The target is an ORF6C domain-containing protein from Bacillales, possibly a single domain of it: MGVEQETLHLGEQRRIQKAIAGKVYELESNPAVHPELFKKLYREIKSRFEVSTYKEVKREDLQEVIRYIEGWAPRKVS

The starting binder is a nanobody (VHH): EVQLVESGGGVVQPGGSLRLSCVASRIISLDYPMAWYRQTPGNQRDWLATITFDGTAFYADSVKGRFTVSRDNAKNTVYLQMNSLRPEDTALYYCRDLEEFYWGQGTLVTVSS

Modelled complex:
């Protein structure tokens, strides 16, 4: 019996938000740059997990999303 | 379709205070990051403040100590309290959703004698 159709509960959504904020703070100490980092990270999560908002990530994928965020760095093309 | 709506702007004397509000009519979650910006004619929008999911706030040096950002989860509203206003604070003020990064129409603050 599969129950993995459920979306994230509020606590799980908050865990993702904590991971995102923590990663942004880790990557950049200048808060003027944080809005751009937030934008890129949210966009890349949505693209990687094929969702329109982080809240649509399946509960079964929660740990993979967290690991993705923890290993994330913005792409720089030179 | 649904946008952020800023309000609370007006005309105030130097040294005065105003409180701006930003309401999102379609916010499903109260824990996404929000930011405030301002713009004067002919210039780029300047970042002022960011508030994150847990209420942690960051400020540009130009407003640190005078402006305070806060949020009210029950009303899906983010606020910018502006104290000790100066003529150079005259601008159109915008809030932004840092997940989707859309702009609203803004609310005008005029600081003049």
């Amino acid at each position: 019996m599969g129950v993995e159709q459920e979306t994230l509960h509020l606590g799980e959504q908050r865990r993702i938000q904590k991971a995102i904020a923590g990663k942004v703070y880790e990557l950049e100490s200048n808060p003027a740059v944080h809005p751009e980092l937030f934008k890129k990270l949210y966009r890349e999560i949505k693209s990687r997990f094929e969702v329109s908002t982080y809240k649509e990530v399946k509960r079964e994928d929660l740990q993979e999303v967290i690991r993705y965020i923890e290993g994330w760095a913005p792409r720089k093309v030179s | 379709e649904v946008q952020l709506v800023e309000s609370g702007g007006g005309v105030v004397q130097p040294g005065g205070s105003l409180r701006l509000s930003c309401v999102a009519s379609r916010i499903i979650s109260l824990d996404y990051p929000m930011a405030w910006y301002r713009q004067t004619p002919g210039n780029q929008r300047d970042w002022l403040a960011t508030i994150t999911f847990d209420g942690t706030a960051f400020y540009a040096d130009s407003v640190k100590g005078r402006f305070t950002v806060s949020r009210d989860n029950a009303k899906n509203t983010v606020y910018l309290q502006m104290n000790s206003l100066r003529p150079e604070d005259t601008a159109l003020y915008y809030c932004r959703d840092l997940e989707e990064f859309y702009w609203g129409q803004g609310t005008l603050v005029t600081v003049s004698s």

Residues are numbered sequentially along each chain, not by an antibody scheme. The site on the target is mostly helical. Pro31, Pro35, Phe38 and Tyr42 offer nonpolar surface, while Lys18, Lys39, Lys46 and Lys55 supply positive charge. The nanobody meets it with all three CDR loops and its framework residue Trp47.

All structures and outcomes here are computed, and none has been measured. Each trial edits the reference, the best design so far.

## Trial 1: Positions 52, 56 and 100

The binder takes leucine in place of Thr52, tryptophan in place of Thr56 and glutamine in place of Glu100. In CDR2, Thr52 grazes the target's Tyr25 and Phe38, while Thr56 has no lasting contact. In CDR3, Glu100 forms a salt bridge with the target's Lys46.

The set is predicted to be harmless, and the reference stays. Leu52 rests against Phe38, Trp56 finds no partner, and Gln100 trades the salt bridge for a hydrogen bond to the target's Ser52 backbone. Gains and losses may cancel.

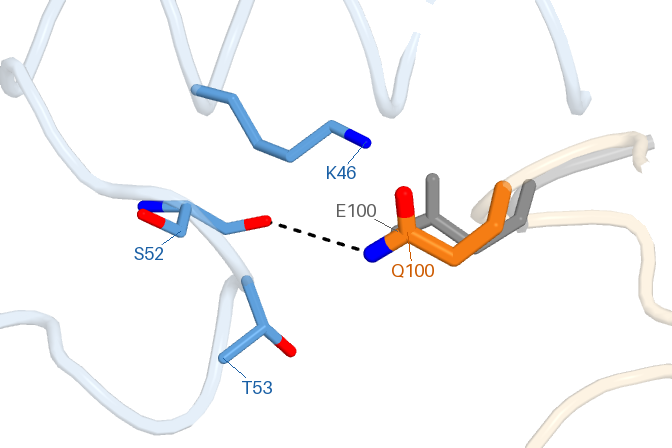
Glutamine in place of Glu100 near Lys46, Ser52 and Thr53, with the old side chain gray, the new one orange and target residues blue. Here and below, any dashes link polar atoms that lie close in one sampled model; a bond that most other predictions lack is treated as absent in the text.

## Trial 2: Positions 98 and 100

CDR3 receives alanine in place of Leu98, which lies against the target's Pro35 and Phe38, and aspartate in place of Glu100, the partner of Lys46.

The calculation shows no real preference, so neither edit is kept. Ala98 touches the target's Tyr42, and Asp100 holds nothing steadily. The binder's Glu99 gives up the target's Tyr42 and Thr53 but takes over the bridge to Lys46, which may compensate.

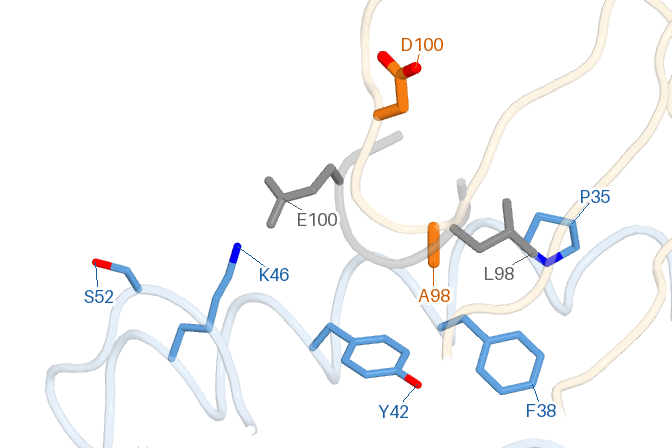
Alanine in place of Leu98 and aspartate in place of Glu100, with the target's Pro35, Phe38, Tyr42 and Lys46.

## Trial 3: Positions 98 and 101

The edits are isoleucine in place of Leu98 and tyrosine in place of Phe101. Both original CDR3 residues touch the target's Pro35, with Leu98 also on Phe38 and Phe101 on Lys39.

The pair underperforms in silico and is dropped. Ile98 keeps leucine's partners and adds Lys39, while Tyr101 leaves Pro35, hydrogen-bonds to Lys39 and reaches the target's Arg43. Glu99 loses its hold on Tyr42 and Thr53, but it did so harmlessly in trial 2, so the contacts give no clear explanation.

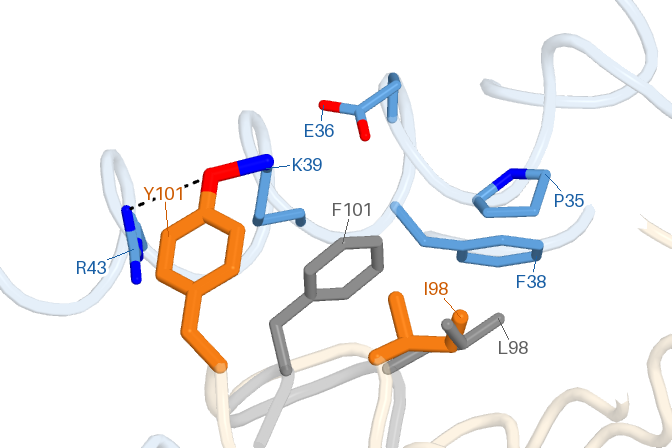
Isoleucine in place of Leu98 and tyrosine in place of Phe101, with the target's Pro35, Phe38, Lys39 and Arg43.

## Trial 4: Positions 31 and 33

CDR1 takes glutamate in place of Asp31, which hydrogen-bonds to the target's Tyr54, and methionine in place of Pro33, which sits against the target's Phe38 and Tyr42.

These edits are predicted to destabilize the complex severely and are discarded. The model cannot place the binder reliably, so new contacts are unknown. Both replacements are longer and more flexible, and either might spoil a close fit.

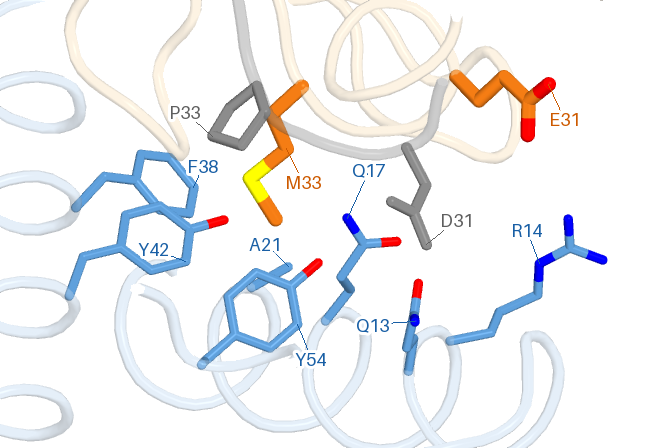
Glutamate in place of Asp31 and methionine in place of Pro33, with the target's Gln17, Phe38, Tyr42 and Tyr54.

## Trial 5: Positions 30, 52 and 101

The binder receives arginine in place of Leu30, isoleucine in place of Thr52 and glycine in place of Phe101. Leu30 has no regular partner, Thr52 skims the target's Tyr25 and Phe38, and Phe101 covers its Pro35 and Lys39.

This design is more likely to bind, by the model, and becomes the reference. Arg30 makes no stable contact, Ile52 presses on Phe38, and Gly101 only brushes Lys39. The binder's Tyr37 now meets Pro35, its Arg96 pairs with the target's Glu36, and Leu98 forms a backbone-to-backbone hydrogen bond with Lys39. Removing the ring may let CDR3 settle closer, while isoleucine suits an aromatic neighbor, but neither effect is isolated.

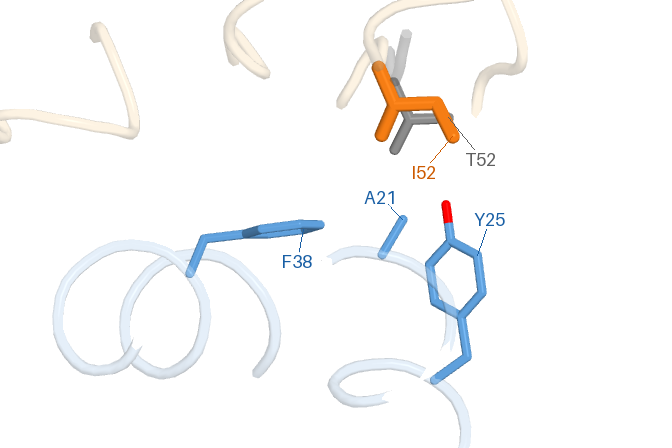
Isoleucine in place of Thr52, with the target's Ala21, Tyr25 and Phe38.

## Trial 6: Positions 32, 98 and 100

The edits are leucine in place of Tyr32, threonine in place of Leu98 and isoleucine in place of Glu100. In the reference, Tyr32 engages the target's Thr53 and Tyr54, Leu98 its Pro35, Phe38 and Lys39, and Glu100 its Lys46.

The calculation disfavors the combination, and the reference stands. Leu32 lies on the target's Tyr42, Thr98 loses Pro35 and the backbone bond, and Ile100 cannot form a salt bridge. The binder's Arg96 also parts from Glu36. Losing several polar links together is a plausible cause.

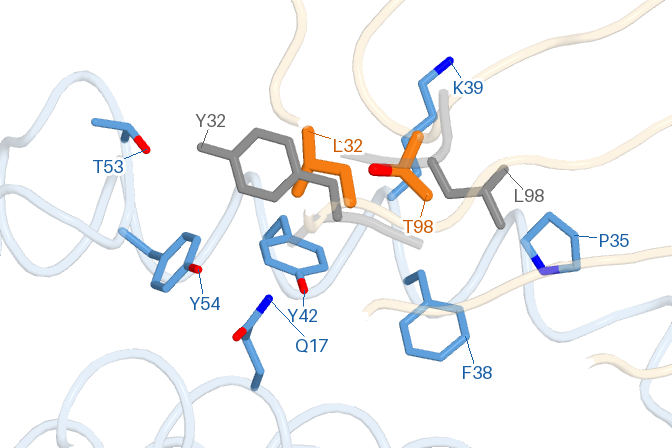
Leucine in place of Tyr32 and threonine in place of Leu98, with the target's Pro35, Phe38, Lys39, Tyr42 and Tyr54.

## Trial 7: Positions 28 and 100

The binder takes threonine in place of Ile28, a CDR1 residue without a firm contact, and aspartate in place of Glu100, which pairs with the target's Lys46.

Predicted binding is about the same, and the edits are set aside. Thr28 grazes the target's Thr53, and Asp100 keeps the salt bridge. In this setting, either acid seems long enough.

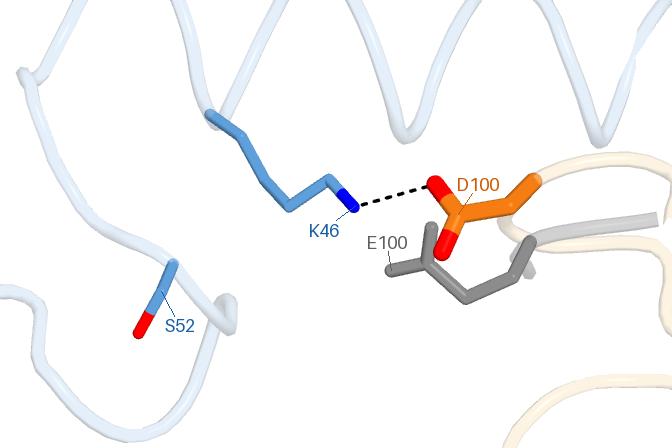
Aspartate in place of Glu100, with the target's Lys46 and Ser52.

## Trial 8: Positions 33, 98 and 99

This trial puts valine in place of Pro33, isoleucine in place of Leu98 and serine in place of Glu99. The original binder residues together cover the target's Pro35, Phe38 and Tyr42, with Leu98 bonded to the Lys39 backbone and Glu99 paired with Lys46.

The edits are predicted to be very harmful and are rejected. No trustworthy arrangement of the complex emerges. As in trial 4, suspicion falls on losing Pro33, whose ring may stiffen CDR1, though the CDR3 edits could contribute.

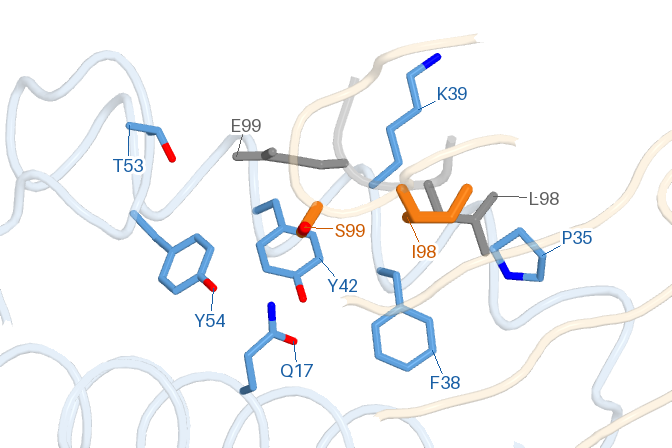
Isoleucine in place of Leu98 and serine in place of Glu99, with the target's Pro35, Phe38, Lys39 and Tyr42.

## Trial 9: Positions 32 and 100

The binder receives alanine in place of Tyr32, which hydrogen-bonds to the target's Thr53 and leans on Tyr54, and aspartate in place of Glu100, the partner of Lys46.

The pair is predicted to stabilize the complex, and both edits enter the reference. Ala32 has no persistent contact, and Asp100 holds Lys46. The binder's Glu99 regains its hydrogen bond to Thr53 and its Phe58 settles on the target's Pro31, although Tyr37 leaves Pro35. Since Asp100 brought no gain in trial 7, alanine is the likelier contributor, perhaps by making room for Glu99.

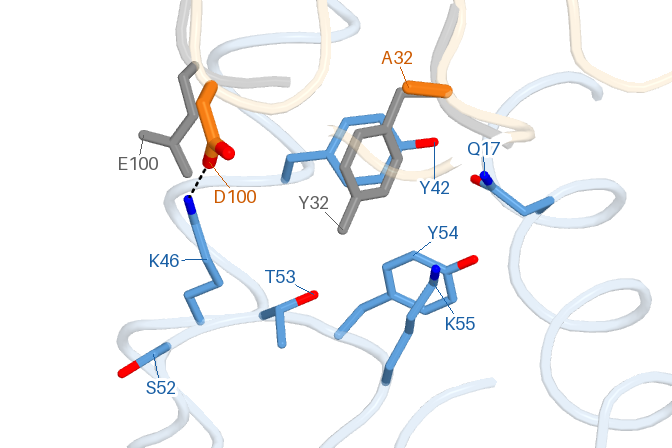
Alanine in place of Tyr32 and aspartate in place of Glu100, with the target's Lys46, Thr53 and Tyr54.

## Trial 10: Positions 53 and 99

The edits are tyrosine in place of Phe53 and tyrosine in place of Glu99. In CDR2, Phe53 lies along the target's Arg14, Gln17 and Lys18. In CDR3, Glu99 touches the target's Tyr42 and Tyr54 and hydrogen-bonds to Thr53.

By the model, this variant is less likely to bind, and it is dropped. Tyr53 keeps the same partners, while Tyr99 adds contact with Lys46 and a hydrogen bond to the Tyr54 backbone. The contacts do not explain the decline, though losing an acid beside a lysine may matter.

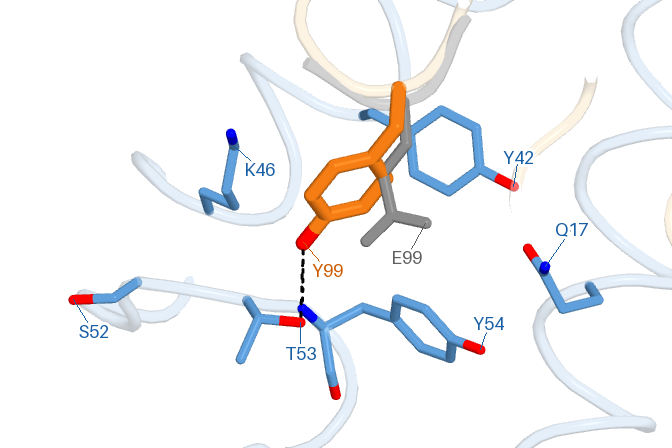
Tyrosine in place of Glu99, with the target's Tyr42, Lys46, Thr53 and Tyr54.

## Trial 11: Positions 30, 33 and 53

The binder takes tyrosine in place of Arg30, threonine in place of Pro33 and leucine in place of Phe53. Arg30 skims the target's Lys55, Pro33 rests on its Phe38 and Tyr42, and Phe53 spans its Arg14, Gln17 and Lys18.

The design underperforms badly in silico, leaving the reference unchanged. Tyr30 finds no partner. Thr33 keeps proline's contacts and adds hydrogen bonds to Gln17 and Tyr42, but Leu53 retains only Gln17, and the binder's Asp31 loses its bonds to Gln17 and Tyr54. A displaced CDR1 and thinner coverage by CDR2 may share the blame.

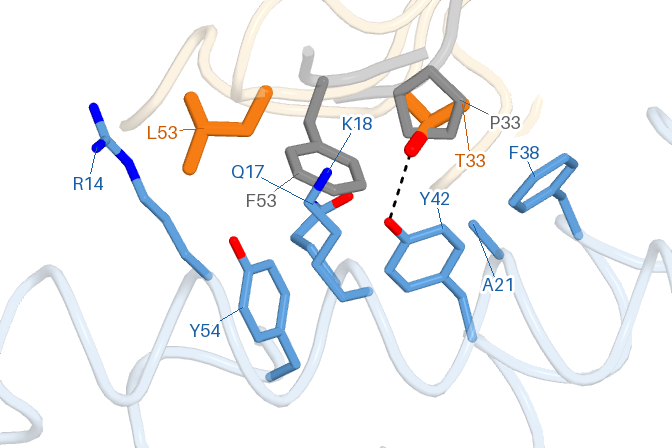
Threonine in place of Pro33 and leucine in place of Phe53, with the target's Arg14, Gln17, Lys18, Phe38 and Tyr42.

## Trial 12: Positions 29, 58 and 98

This trial puts phenylalanine in place of Ser29, asparagine in place of Phe58 and threonine in place of Leu98. On the target, Ser29 brushes Thr53, Tyr54 and Lys55, Phe58 covers Tyr25 and Pro31, and Leu98 meets Pro35 and Phe38.

The set is neutral in silico and is not kept. Phe29 makes no lasting contact, Asn58 retains Pro31, and Thr98 keeps Pro35 while bonding backbone to backbone with Lys39. The binder's Trp47 gains Pro35, and Glu99 loses its bond to Thr53. Closer backbone contact may offset the lost bulk.

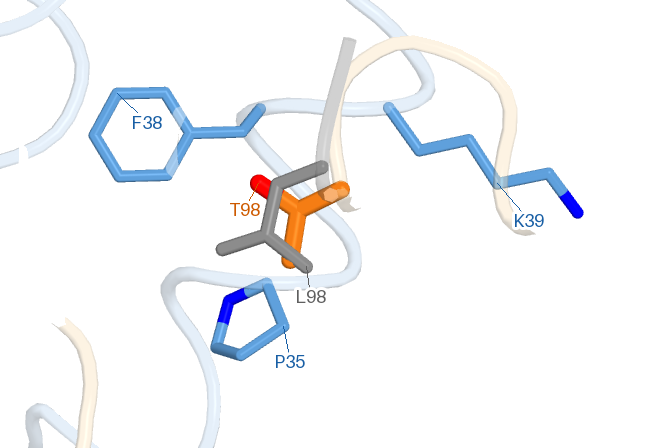
Threonine in place of Leu98, with the target's Pro35, Phe38 and Lys39.

## Trial 13: Positions 29 and 32

CDR1 receives phenylalanine in place of Ser29, which lightly touches the target's Thr53, Tyr54 and Lys55, and glutamine in place of Ala32, which has no regular partner.

The pair is predicted to be harmful and is discarded. Phe29 again holds nothing, Gln32 grazes the target's Gln17, and the binder's Asp31 loses its hydrogen bonds to Gln17 and Tyr54. Phe29 was tolerated in trial 12, so glutamine is the stronger suspect, possibly disturbing its neighbor Asp31.

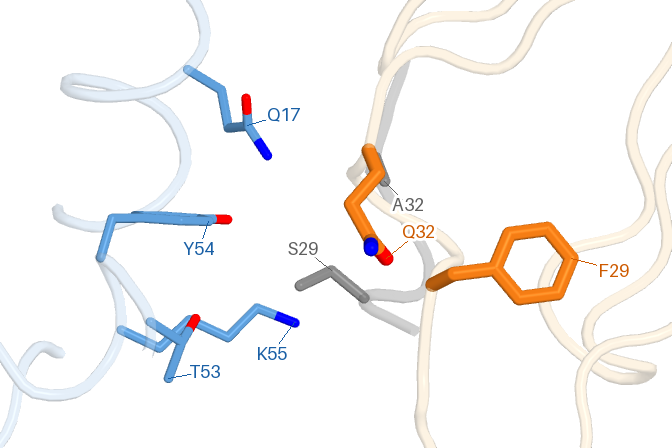
Phenylalanine in place of Ser29 and glutamine in place of Ala32, with the target's Gln17, Thr53, Tyr54 and Lys55.

## Trial 14: Positions 58 and 98

The binder takes asparagine in place of Phe58, which covers the target's Tyr25 and Pro31, and alanine in place of Leu98, which lies on its Pro35 and Phe38.

The calculation favors this design, making it the new reference. Asn58 keeps Pro31, Ala98 touches Pro35 and bonds backbone to backbone with Lys39, and the binder's Trp47 gains Pro35. Glu99 loses its bond to Thr53. These shifts match trial 12, so they cannot alone explain the gain. Alanine may fit more easily here, though it brought no gain in trial 2, when Phe101 was still present.

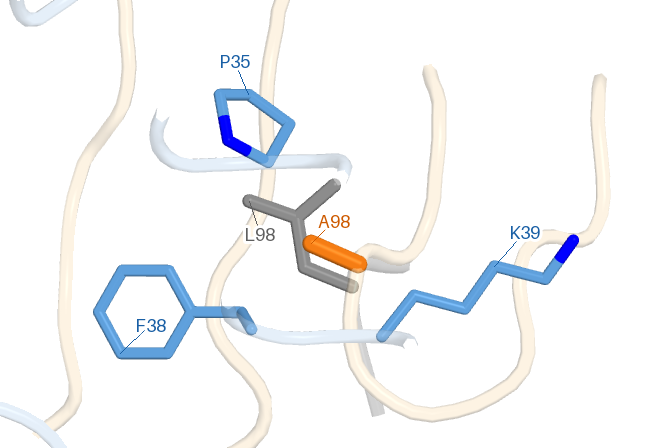
Alanine in place of Leu98, with the target's Pro35, Phe38 and Lys39.

## Trial 15: Positions 28 and 29

The CDR1 edits are valine in place of Ile28, which has no stable contact, and aspartate in place of Ser29, which skims the target's Thr53 and Lys55.

They are predicted to be harmless, and the reference stays. Val28 remains unengaged, while Asp29 hydrogen-bonds to Thr53. At the rim of the interface, such a bond may do little more than replace one to water.

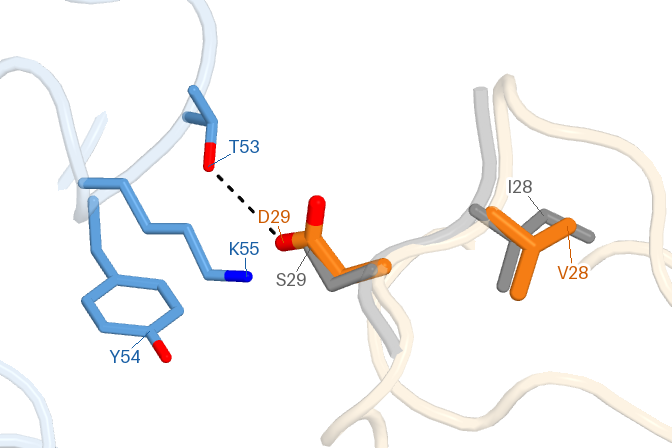
Valine in place of Ile28 and aspartate in place of Ser29, with the target's Thr53, Tyr54 and Lys55.

## Trial 16: Positions 29 and 30

CDR1 takes phenylalanine in place of Ser29 and alanine in place of Arg30. Both original residues brush the target's Lys55, and Ser29 also grazes Thr53.

The model sees little difference, so neither edit is adopted. Neither new residue holds the target steadily, which suggests that Arg30 contributed little in trial 5.

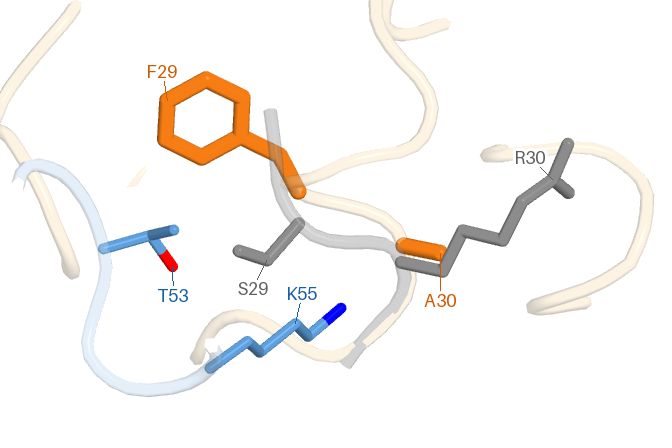
Phenylalanine in place of Ser29 and alanine in place of Arg30, with the target's Thr53 and Lys55.

## What the target wants

The best design comes from trial 14 and carries Arg30, Ala32, Ile52, Asn58, Ala98, Asp100 and Gly101. It far outperforms the starting nanobody in silico, with a confidently predicted interface.

Its sequence is: EVQLVESGGGVVQPGGSLRLSCVASRIISRDAPMAWYRQTPGNQRDWLATIIFDGTANYADSVKGRFTVSRDNAKNTVYLQMNSLRPEDTALYYCRDAEDGYWGQGTLVTVSS

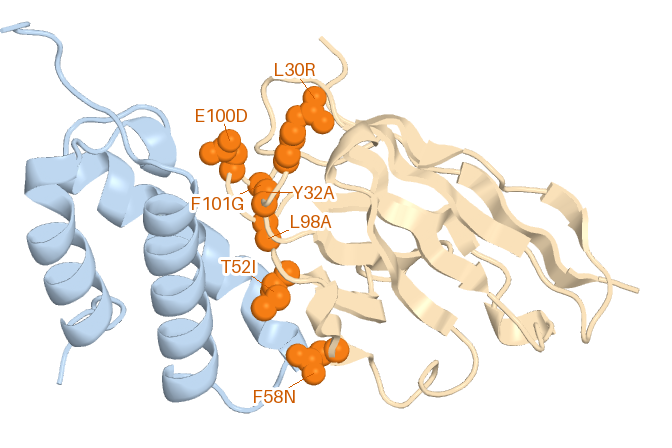
The final complex, with the target pale blue, the binder pale orange and side chains that differ from the start as orange spheres.

The predictions favor a compact nonpolar center. The binder's Pro33 sits on the target's Phe38 and Tyr42, Ile52 on Tyr25 and Phe38, and Trp47 on Pro31, Ala32 and Pro35. To one side, the binder's Phe53 spreads its ring across the target's Arg14, Gln17 and Lys18.

Around this center, they favor complementary charges. The binder's Asp31 hydrogen-bonds to the target's Gln17 and Tyr54 and pairs with Lys55. An acid at binder position 100 meets Lys46, Glu99 lies against Tyr42 and Tyr54, and Arg96 pairs with Glu36 despite the nearby positive charge of Lys39. Small residues appear to suit binder positions 32, 98 and 101, asparagine suffices at 58, and positions 28 to 30 seem permissive.

The calculation most strongly disfavors designs that replace Pro33, although that edit always came with others. It also argues against disturbing Asp31, replacing Phe53 or Glu99, and enlarging the binder's Ala32. Added contacts alone are a poor guide, since each predicted improvement includes trading a large side chain for a small one.